# Design review of a minibinder against YoeB

The target is the bacterial endoribonuclease YoeB.

Target sequence: MRNILLDIQAVEDLKWWIQQDKRIALKTMELIETLPDNPFTGKGKPEMLRFNLSGFWSRRITQEHRLVYEVKDDYIRVVSCRYHYRK

Starting binder sequence: MSELEKEVEEIYSEAKRYARKLSGNGDDDAVQLLEEALELLRRSFKNGEGNEEISKAYISLIKSLLKALS

Here is the predicted structure of the unmutated complex.
Amino acid sequence: MRNILLDIQAVEDLKWWIQQDKRIALKTMELIETLPDNPFTGKGKPEMLRFNLSGFWSRRITQEHRLVYEVKDDYIRVVSCRYHYRK
Amino acid sequence: MSELEKEVEEIYSEAKRYARKLSGNGDDDAVQLLEEALELLRRSFKNGEGNEEISKAYISLIKSLLKALS
Repeated sequence: MRNILLDIQAVEDLKWWIQQDKRIALKTMELIETLPDNPFTGKGKPEMLRFNLSGFWSRRITQEHRLVYEVKDDYIRVVSCRYHYRK
Repeated sequence: MSELEKEVEEIYSEAKRYARKLSGNGDDDAVQLLEEALELLRRSFKNGEGNEEISKAYISLIKSLLKALS
């Protein structure tokens, strides 16, 4: 079973969610907890990223925000769980 | 035991105690949020990550959560 490693950016994003919307923080943590068992399938419509992000995956947290993670042999690296609305 | 390991044990113990207090008050959403954060810490730290910066980030997350719930 793969372990979970939160990158520093992902931790800062979670801290932001805890302050802004605890329900989204909870949803994000629940999604992260599913990754070791089901890194390629499940909630949030997992998609493999391409180009300079090859090897990374994305799941939908909300319409505007994504959980970005890398699947390695022994662990899951969670890179971020927030990005700004660009419009 | 290192200072980092002591800090992890202290924050884990404090968070578990607070979760029991919240459960007694019937705040189920707050309890669930705290329990999920504790599980993330357990999975990351127990496997001997060795990465001090990442471990400190988990501790900071739990501290932020405890502050937000207080």

All structures and binding effects described here are computed predictions, not measurements.

## Helix 2 and the far end of helix 3

The first mutant changes the binder's Ser44 to Tyr and Leu69 to Trp. Ser44, in helix 2, has no stable partner, while Leu69, in helix 3, rests against the target's Lys22. As modeled, the pair appears to impair binding. No reliable bound arrangement emerges, so contacts cannot explain the loss, though either large ring may be hard to accommodate. Neither mutation is kept.

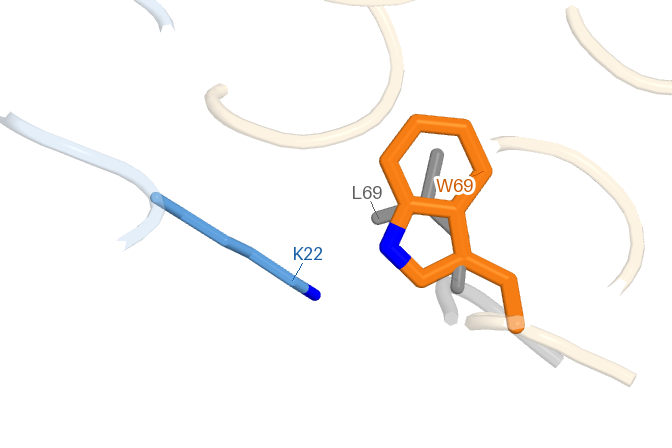
Leu69 to Trp beside the target's Lys22, with the old side chain gray, the new one orange and the target residue blue. Here and below, any dashes link polar atoms that lie close in one sampled model; the text counts only contacts that most of the models share.

Next, the binder's Arg43 goes to Gln and Leu69 to Lys. Arg43 touches the target's Ile4 and forms a salt bridge with its Glu33, and Leu69 meets its Lys22. With these mutations in place, predicted binding is weaker than for the starting design, which stays. The placement is again uncertain. Repulsion between Lys69 and the target's Lys22 is plausible, but neither mutation is tested alone.

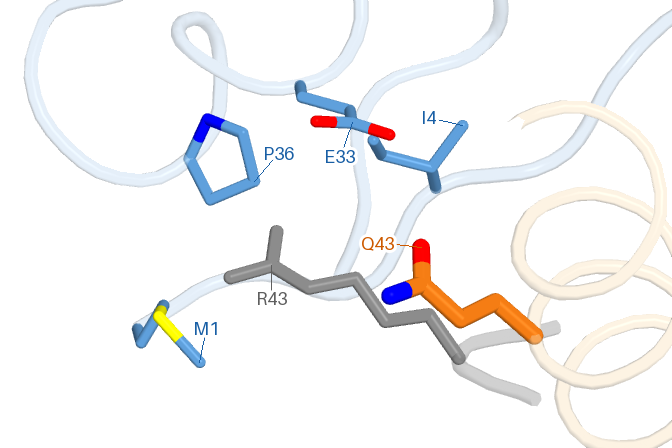
Arg43 to Gln, with the target's Met1, Ile4, Glu33 and Pro36.

In binder helix 2, Gln32 to Arg comes with Glu36 to Leu. Gln32 touches the target's Leu26 and hydrogen bonds to its Glu30, while Glu36 lies on the target's Met29, close to its like-charged Glu30 and Glu33. Introducing the pair is predicted to raise binding, and both mutations are carried forward. Arg32 keeps the Leu26 contact and forms a salt bridge with Glu30, and Leu36 lies across Met29, Glu30 and Glu33. The likely benefit is a better charge match with this acidic patch.

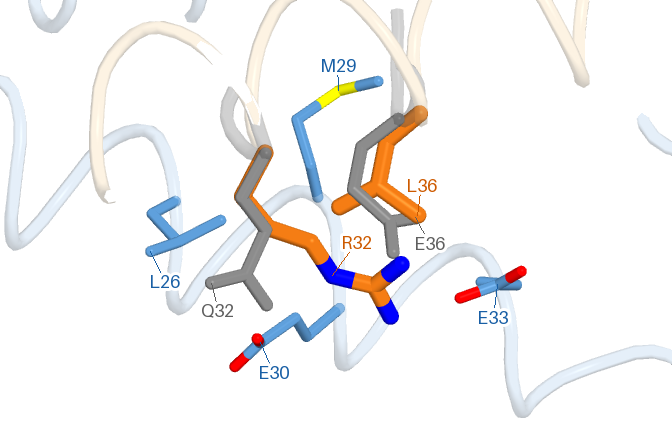
Gln32 to Arg and Glu36 to Leu, with the target's Leu26, Met29, Glu30 and Glu33.

In binder helix 3, Ser64 goes to Thr and Ala68 to Glu. Ser64 contacts the target's Lys15, and Ala68 only grazes its Ile18. This mutant should bind more avidly than the best design so far, and it takes that place. Thr64 reaches both Lys15 and Ile18, while Glu68 lies against the target's Ile18 and Gln19. The larger side chains probably cover this target helix better, although the binder's Leu61 leaves Ile18.

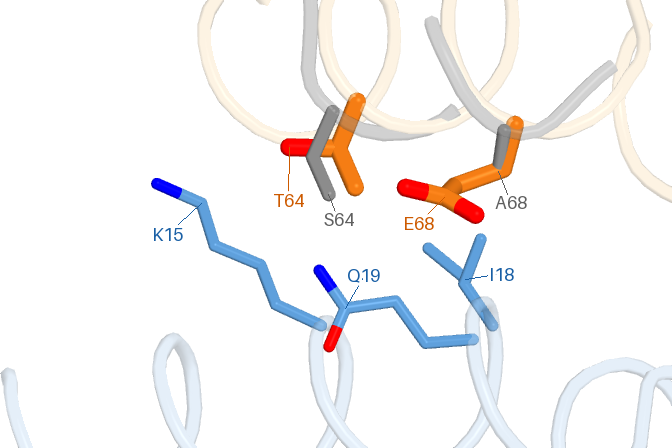
Ser64 to Thr and Ala68 to Glu, with the target's Lys15, Ile18 and Gln19.

## The hydrophobic center and its borders

The binder's Leu40 now goes to Phe and Glu68 to Asp. Leu40 touches the target's Glu33, and Glu68 its Ile18 and Gln19. The modeled combination appears to weaken binding and is dropped. Phe40 reaches the target's Ile4, Met29, Ile32 and Glu33, and Asp68 trades its packing for a salt bridge with the target's Lys22. These gains may not repay the lost packing and the loss of binder Arg43's bridge to Glu33.

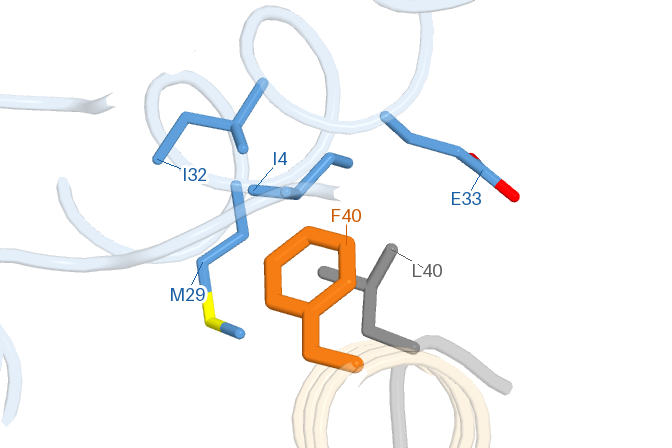
Leu40 to Phe among the target's Ile4, Met29, Ile32 and Glu33.

Another mutant changes the binder's Arg32 to Tyr and Leu33 to Val. Both touch the target's Leu26, and Leu33 also covers its Ala25 and Met29. With these changes, computed binding is weaker than for the best design so far. Tyr32 retains Leu26 and hydrogen bonds to the target's Glu30, but Val33 holds only Leu26. Valine's shorter reach, the lost positive charge, or both could be responsible.

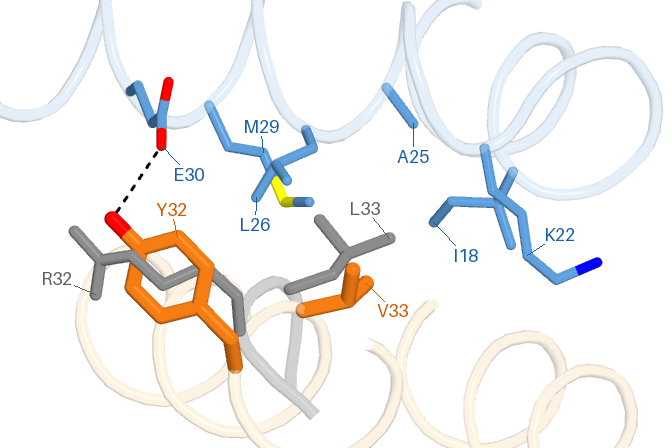
Arg32 to Tyr and Leu33 to Val, with target residues including Ala25, Leu26, Met29 and Glu30.

The binder's Ala37 goes to Phe, and Leu61 also to Phe. Ala37 just brushes the target's Met29, and Leu61 sits on its Leu14. Introducing both rings is expected to lower binding sharply. Phe37 meets Leu14 and Met29, and Phe61 spreads over the target's Val11, Leu14, Lys15 and Ile18. Helix 2, however, loses contacts with the target's Glu30 and Glu33, suggesting that the added bulk disturbs its seating.

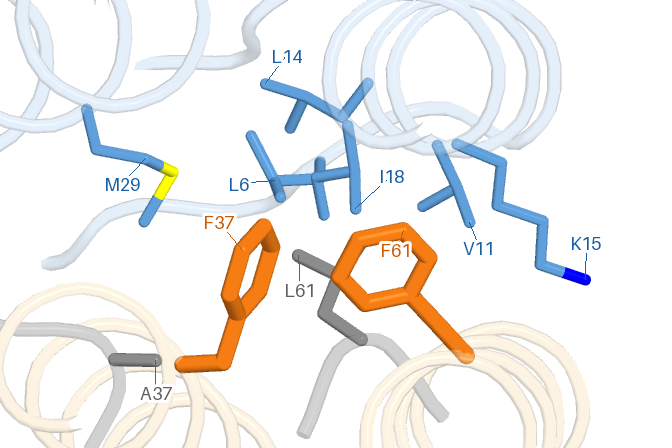
Ala37 to Phe and Leu61 to Phe, with target residues including Val11, Leu14, Ile18 and Met29.

Ser44 to Val is paired with Tyr58 to Ser. The binder's Ser44 skims the target's Asn3, while Tyr58 lies on the target's Leu6 and hydrogen bonds to its Ile4 backbone. The mutant should bind far less avidly than the best design so far. Val44 hardly reaches Ile4, Ser58 has no lasting contact, and the binder's Arg43 loses its salt bridge. Removing tyrosine's ring and hydrogen bond is a likely cost, though valine may contribute.

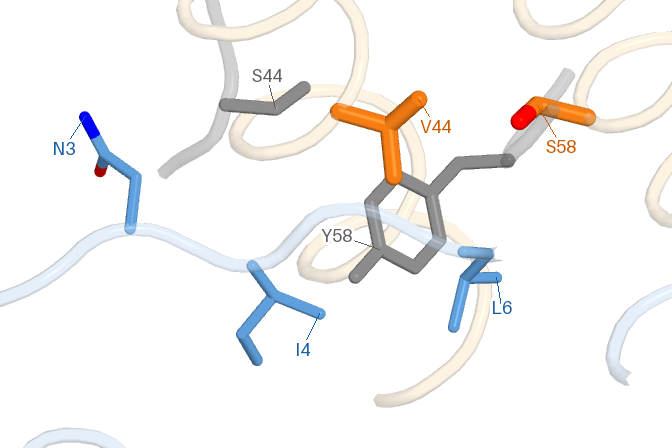
Ser44 to Val and Tyr58 to Ser, with the target's Asn3, Ile4 and Leu6.

The binder's Leu33 goes to Ile and Ser60 to Asp. Leu33 spans the target's Ala25, Leu26 and Met29, and Ser60 hydrogen bonds to its Lys15. In the model, this pair appears to impair binding. Ile33 touches the target's Lys22 and Leu26, giving up Ala25 and Met29. Asp60 forms a salt bridge with Lys15 but sits near the target's Glu12. Altered packing or that repulsion may outweigh the new bridge.

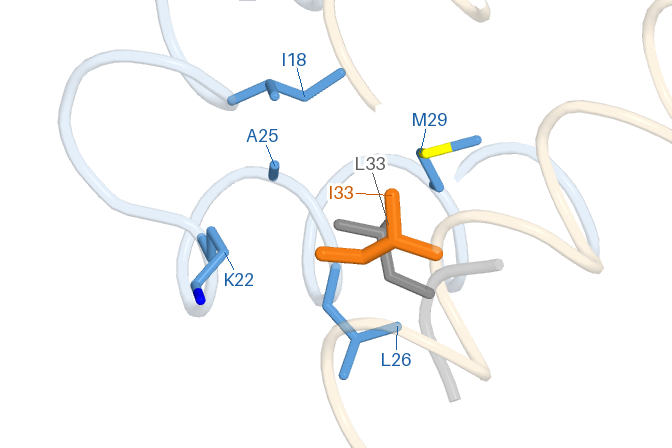
Leu33 to Ile, with the target's Ile18, Lys22, Ala25, Leu26 and Met29.

Leu33 to Val returns, now with Ala57 to Lys. The binder's Leu33 covers the target's Ala25, Leu26 and Met29, and Ala57 lightly touches its Val11. With both in place, predicted binding is weaker than for the best design so far. Lys57 contacts Val11 and hydrogen bonds to the target's Leu6 backbone, while Val33 again misses Met29. Beta-branched residues seem to fit position 33 poorly, although none is tested alone.

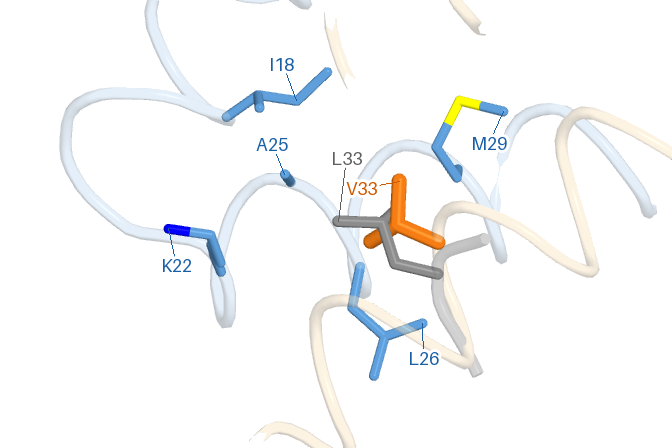
Leu33 to Val, with the target's Ile18, Lys22, Ala25, Leu26 and Met29.

## The target's N-terminal strand and the interface rim

The binder's Arg43 goes to Gln and Asn47 to Leu. Arg43 leans on the target's Glu33 and forms a salt bridge with it, while Asn47 now has no persistent partner. Introducing these mutations is predicted to raise binding, and both are kept. Gln43 hydrogen bonds to the target's Ile4 backbone, and Leu47 nestles against its Asn3, Leu5 and Tyr75. Engaging this strand probably more than repays the lost bridge. Gln43's earlier setback may therefore reflect Lys69 or the different background.

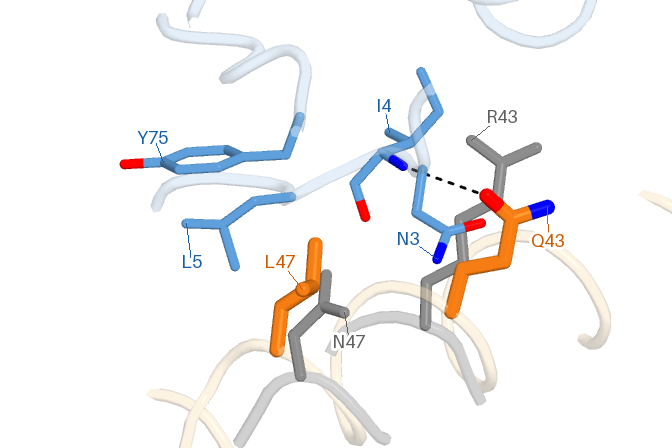
Arg43 to Gln and Asn47 to Leu by the target's Asn3, Ile4, Leu5 and Tyr75, with the old binder overlaid on the new pose.

Next come Ser44 to Asp and Leu65 to Ala. The binder's Ser44 now touches the target's Leu5 and hydrogen bonds to the backbone of its Ile4 and Leu6, while Leu65 rests on its Ile18. Modeled together, the mutations appear to impair binding severely. Asp44 keeps no stable contact, and Ala65 scarcely reaches Ile18. A charged group probably fits poorly so close to the strand, and alanine gives up hydrophobic coverage.

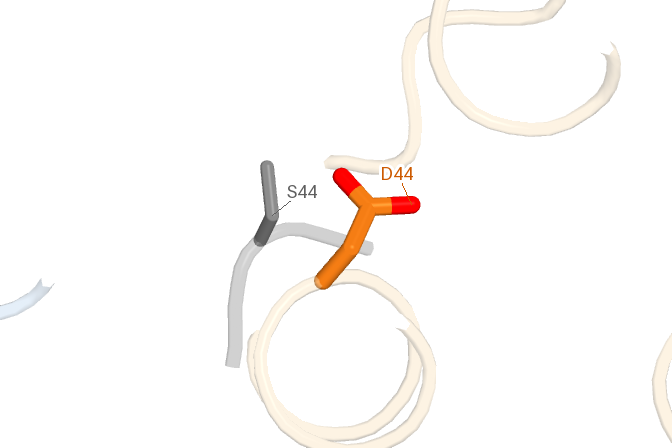
Ser44 to Asp, with the old binder overlaid on the new pose and no target residue near enough to draw.

The binder's Asp29 goes to Asn and Leu69 to Ala. They touch the target's Leu26 and Lys22, respectively. With this pair in place, computed binding is much weaker than for the best design so far. Asn29 still meets Leu26, but Ala69 only grazes Lys22, and the binder's Ser44 loses strand contacts. Leucine may help seat the end of helix 3, though the local changes hardly explain so large a drop.

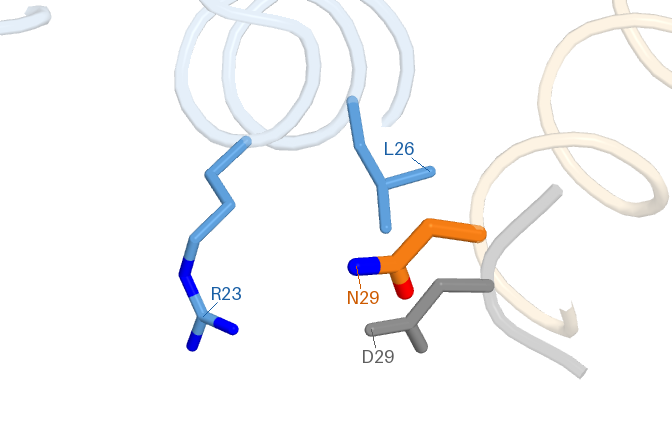
Asp29 to Asn, with the target's Arg23 and Leu26.

Arg32 to Ile is combined with Glu53 to Gly. The binder's Arg32 here touches the target's Leu26 and forms salt bridges with its Glu30 and Glu33, while Glu53 lies on its Ile8. Introducing the pair is expected to lower binding. Ile32 retains only Leu26, and Gly53 makes little contact with Ile8. Lost charge pairing is a likely cause, and glycine may also destabilize helix 3.

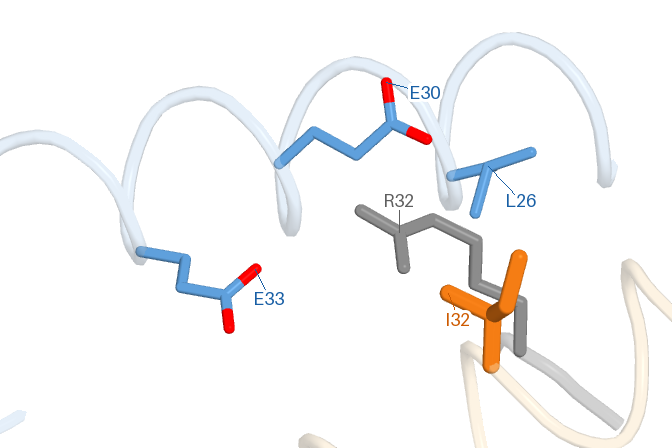
Arg32 to Ile, with the target's Leu26, Glu30 and Glu33.

Two binder charges are reversed by Glu35 to Arg and Glu53 to Lys. Glu35 has no regular partner, and Glu53 contacts the target's Ile8. This mutant should bind less avidly than the best design so far. The binder docks differently, with Arg35 against the target's like-charged Lys15 and Lys53 without a stable contact. The charge shift may disfavor the earlier arrangement, but the movement obscures each mutation's role.

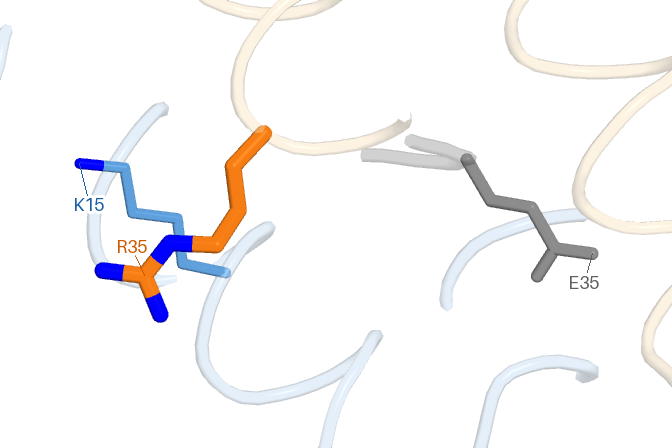
Glu35 to Arg near the target's Lys15, with the old binder overlaid on the new pose.

The binder's Leu41 goes to Trp and Ala57 to Phe. Leu41 brushes the target's Leu6, and Ala57 sits against its Val11. The modeled pair appears to weaken binding greatly. Trp41 finds no lasting partner, while Phe57 touches the target's Ile8 and Val11. The binder's Ser44 loses strand contacts and its Leu40 leaves the target's Met29, so the rings may be wedging the surfaces apart.

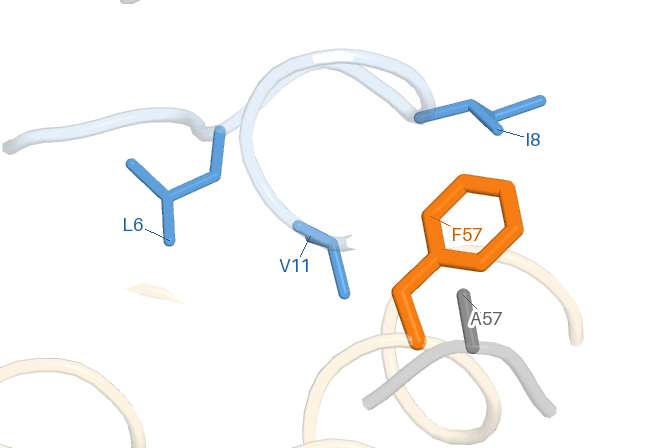
Ala57 to Phe, with the target's Leu6, Ile8 and Val11.

Leu33 to Ser comes with Thr64 to Ala. The binder's Leu33 covers the target's Ala25, Leu26 and Met29, and Thr64 here meets its Lys15 and Gln19. With these in place, predicted binding is weaker than for the best design so far. Ser33 keeps only Met29, Ala64 skims the target's Lys15 and Ile18, and the binder's Arg32 loses its bridge to the target's Glu30. The smaller side chains probably bury too little surface.

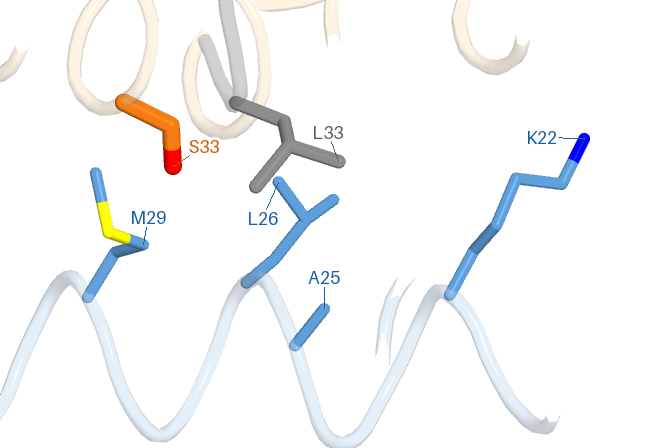
Leu33 to Ser, with the target's Lys22, Ala25, Leu26 and Met29.

The binder's Val31 goes to Ala and Ile54 to Lys. Val31 has no consistent partner, and Ile54 touches the target's Ile8. The mutant should bind more avidly than the best design so far, and both mutations are kept. Ala31 remains without a partner, and Lys54 still touches Ile8. The binder's Ser44 gains a hydrogen bond to the target's Ile4 backbone, and Thr64 regains the target's Ile18. The mutated residues' own contacts do not explain the gain, which may come from subtle reseating.

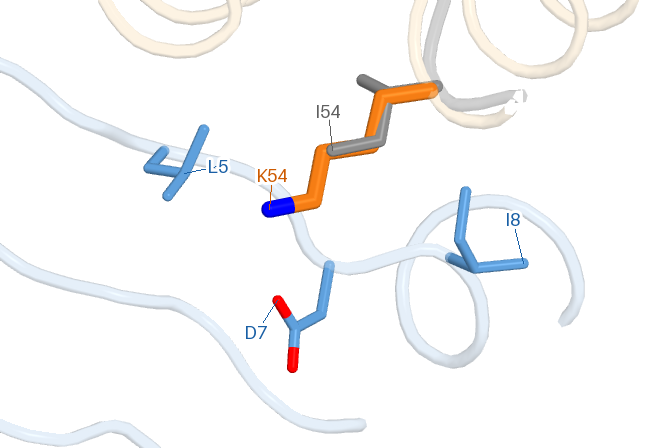
Ile54 to Lys, with the target's Leu5, Asp7 and Ile8.

## The whole interface

The best design overall carries Val31 to Ala, Gln32 to Arg, Glu36 to Leu, Arg43 to Gln, Asn47 to Leu, Ile54 to Lys, Ser64 to Thr and Ala68 to Glu. It is predicted to bind far better than the starting design, through a confidently modeled interface.

Final binder sequence: MSELEKEVEEIYSEAKRYARKLSGNGDDDAARLLELALELLRQSFKLGEGNEEKSKAYISLIKTLLKELS

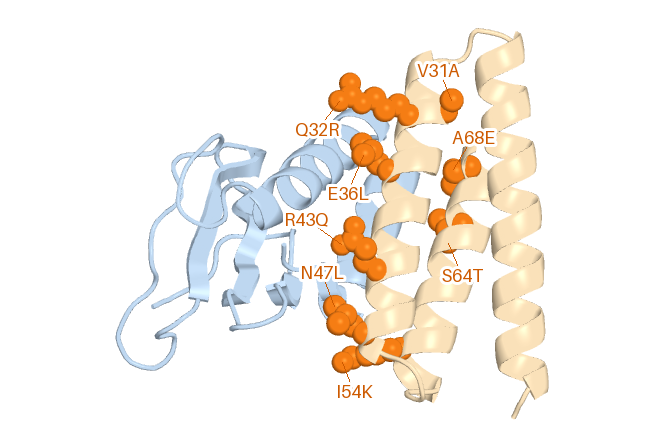
The final complex, with the target pale blue, the binder pale orange and side chains that differ from the start as orange spheres.

Because the mutations come in pairs, preferences at single positions are inferences. Along binder helix 2, the predictions favor leucines at 33, 36 and 40 around the target's Met29, with Arg32 near its acidic Glu30 and Glu33. At the target's N-terminal strand, they favor the binder's Gln43, Ser44 and Tyr58 for backbone hydrogen bonds, and Leu47 for hydrophobic contact. Along helix 3, they favor Glu53 and Lys54 beside the target's Ile8, then Ser60, Leu61, Thr64, Leu65, Glu68 and Leu69 covering the target from Val11 to Lys22.

The predictions disfavor aromatic bulk at binder positions 37, 40, 41, 57 and 61, even where it adds contacts. They also weigh against acidic residues at 36 and 60 near the target's glutamates, against shortening Tyr58 or Leu65, and against replacing Leu33, Ser44 or Leu69.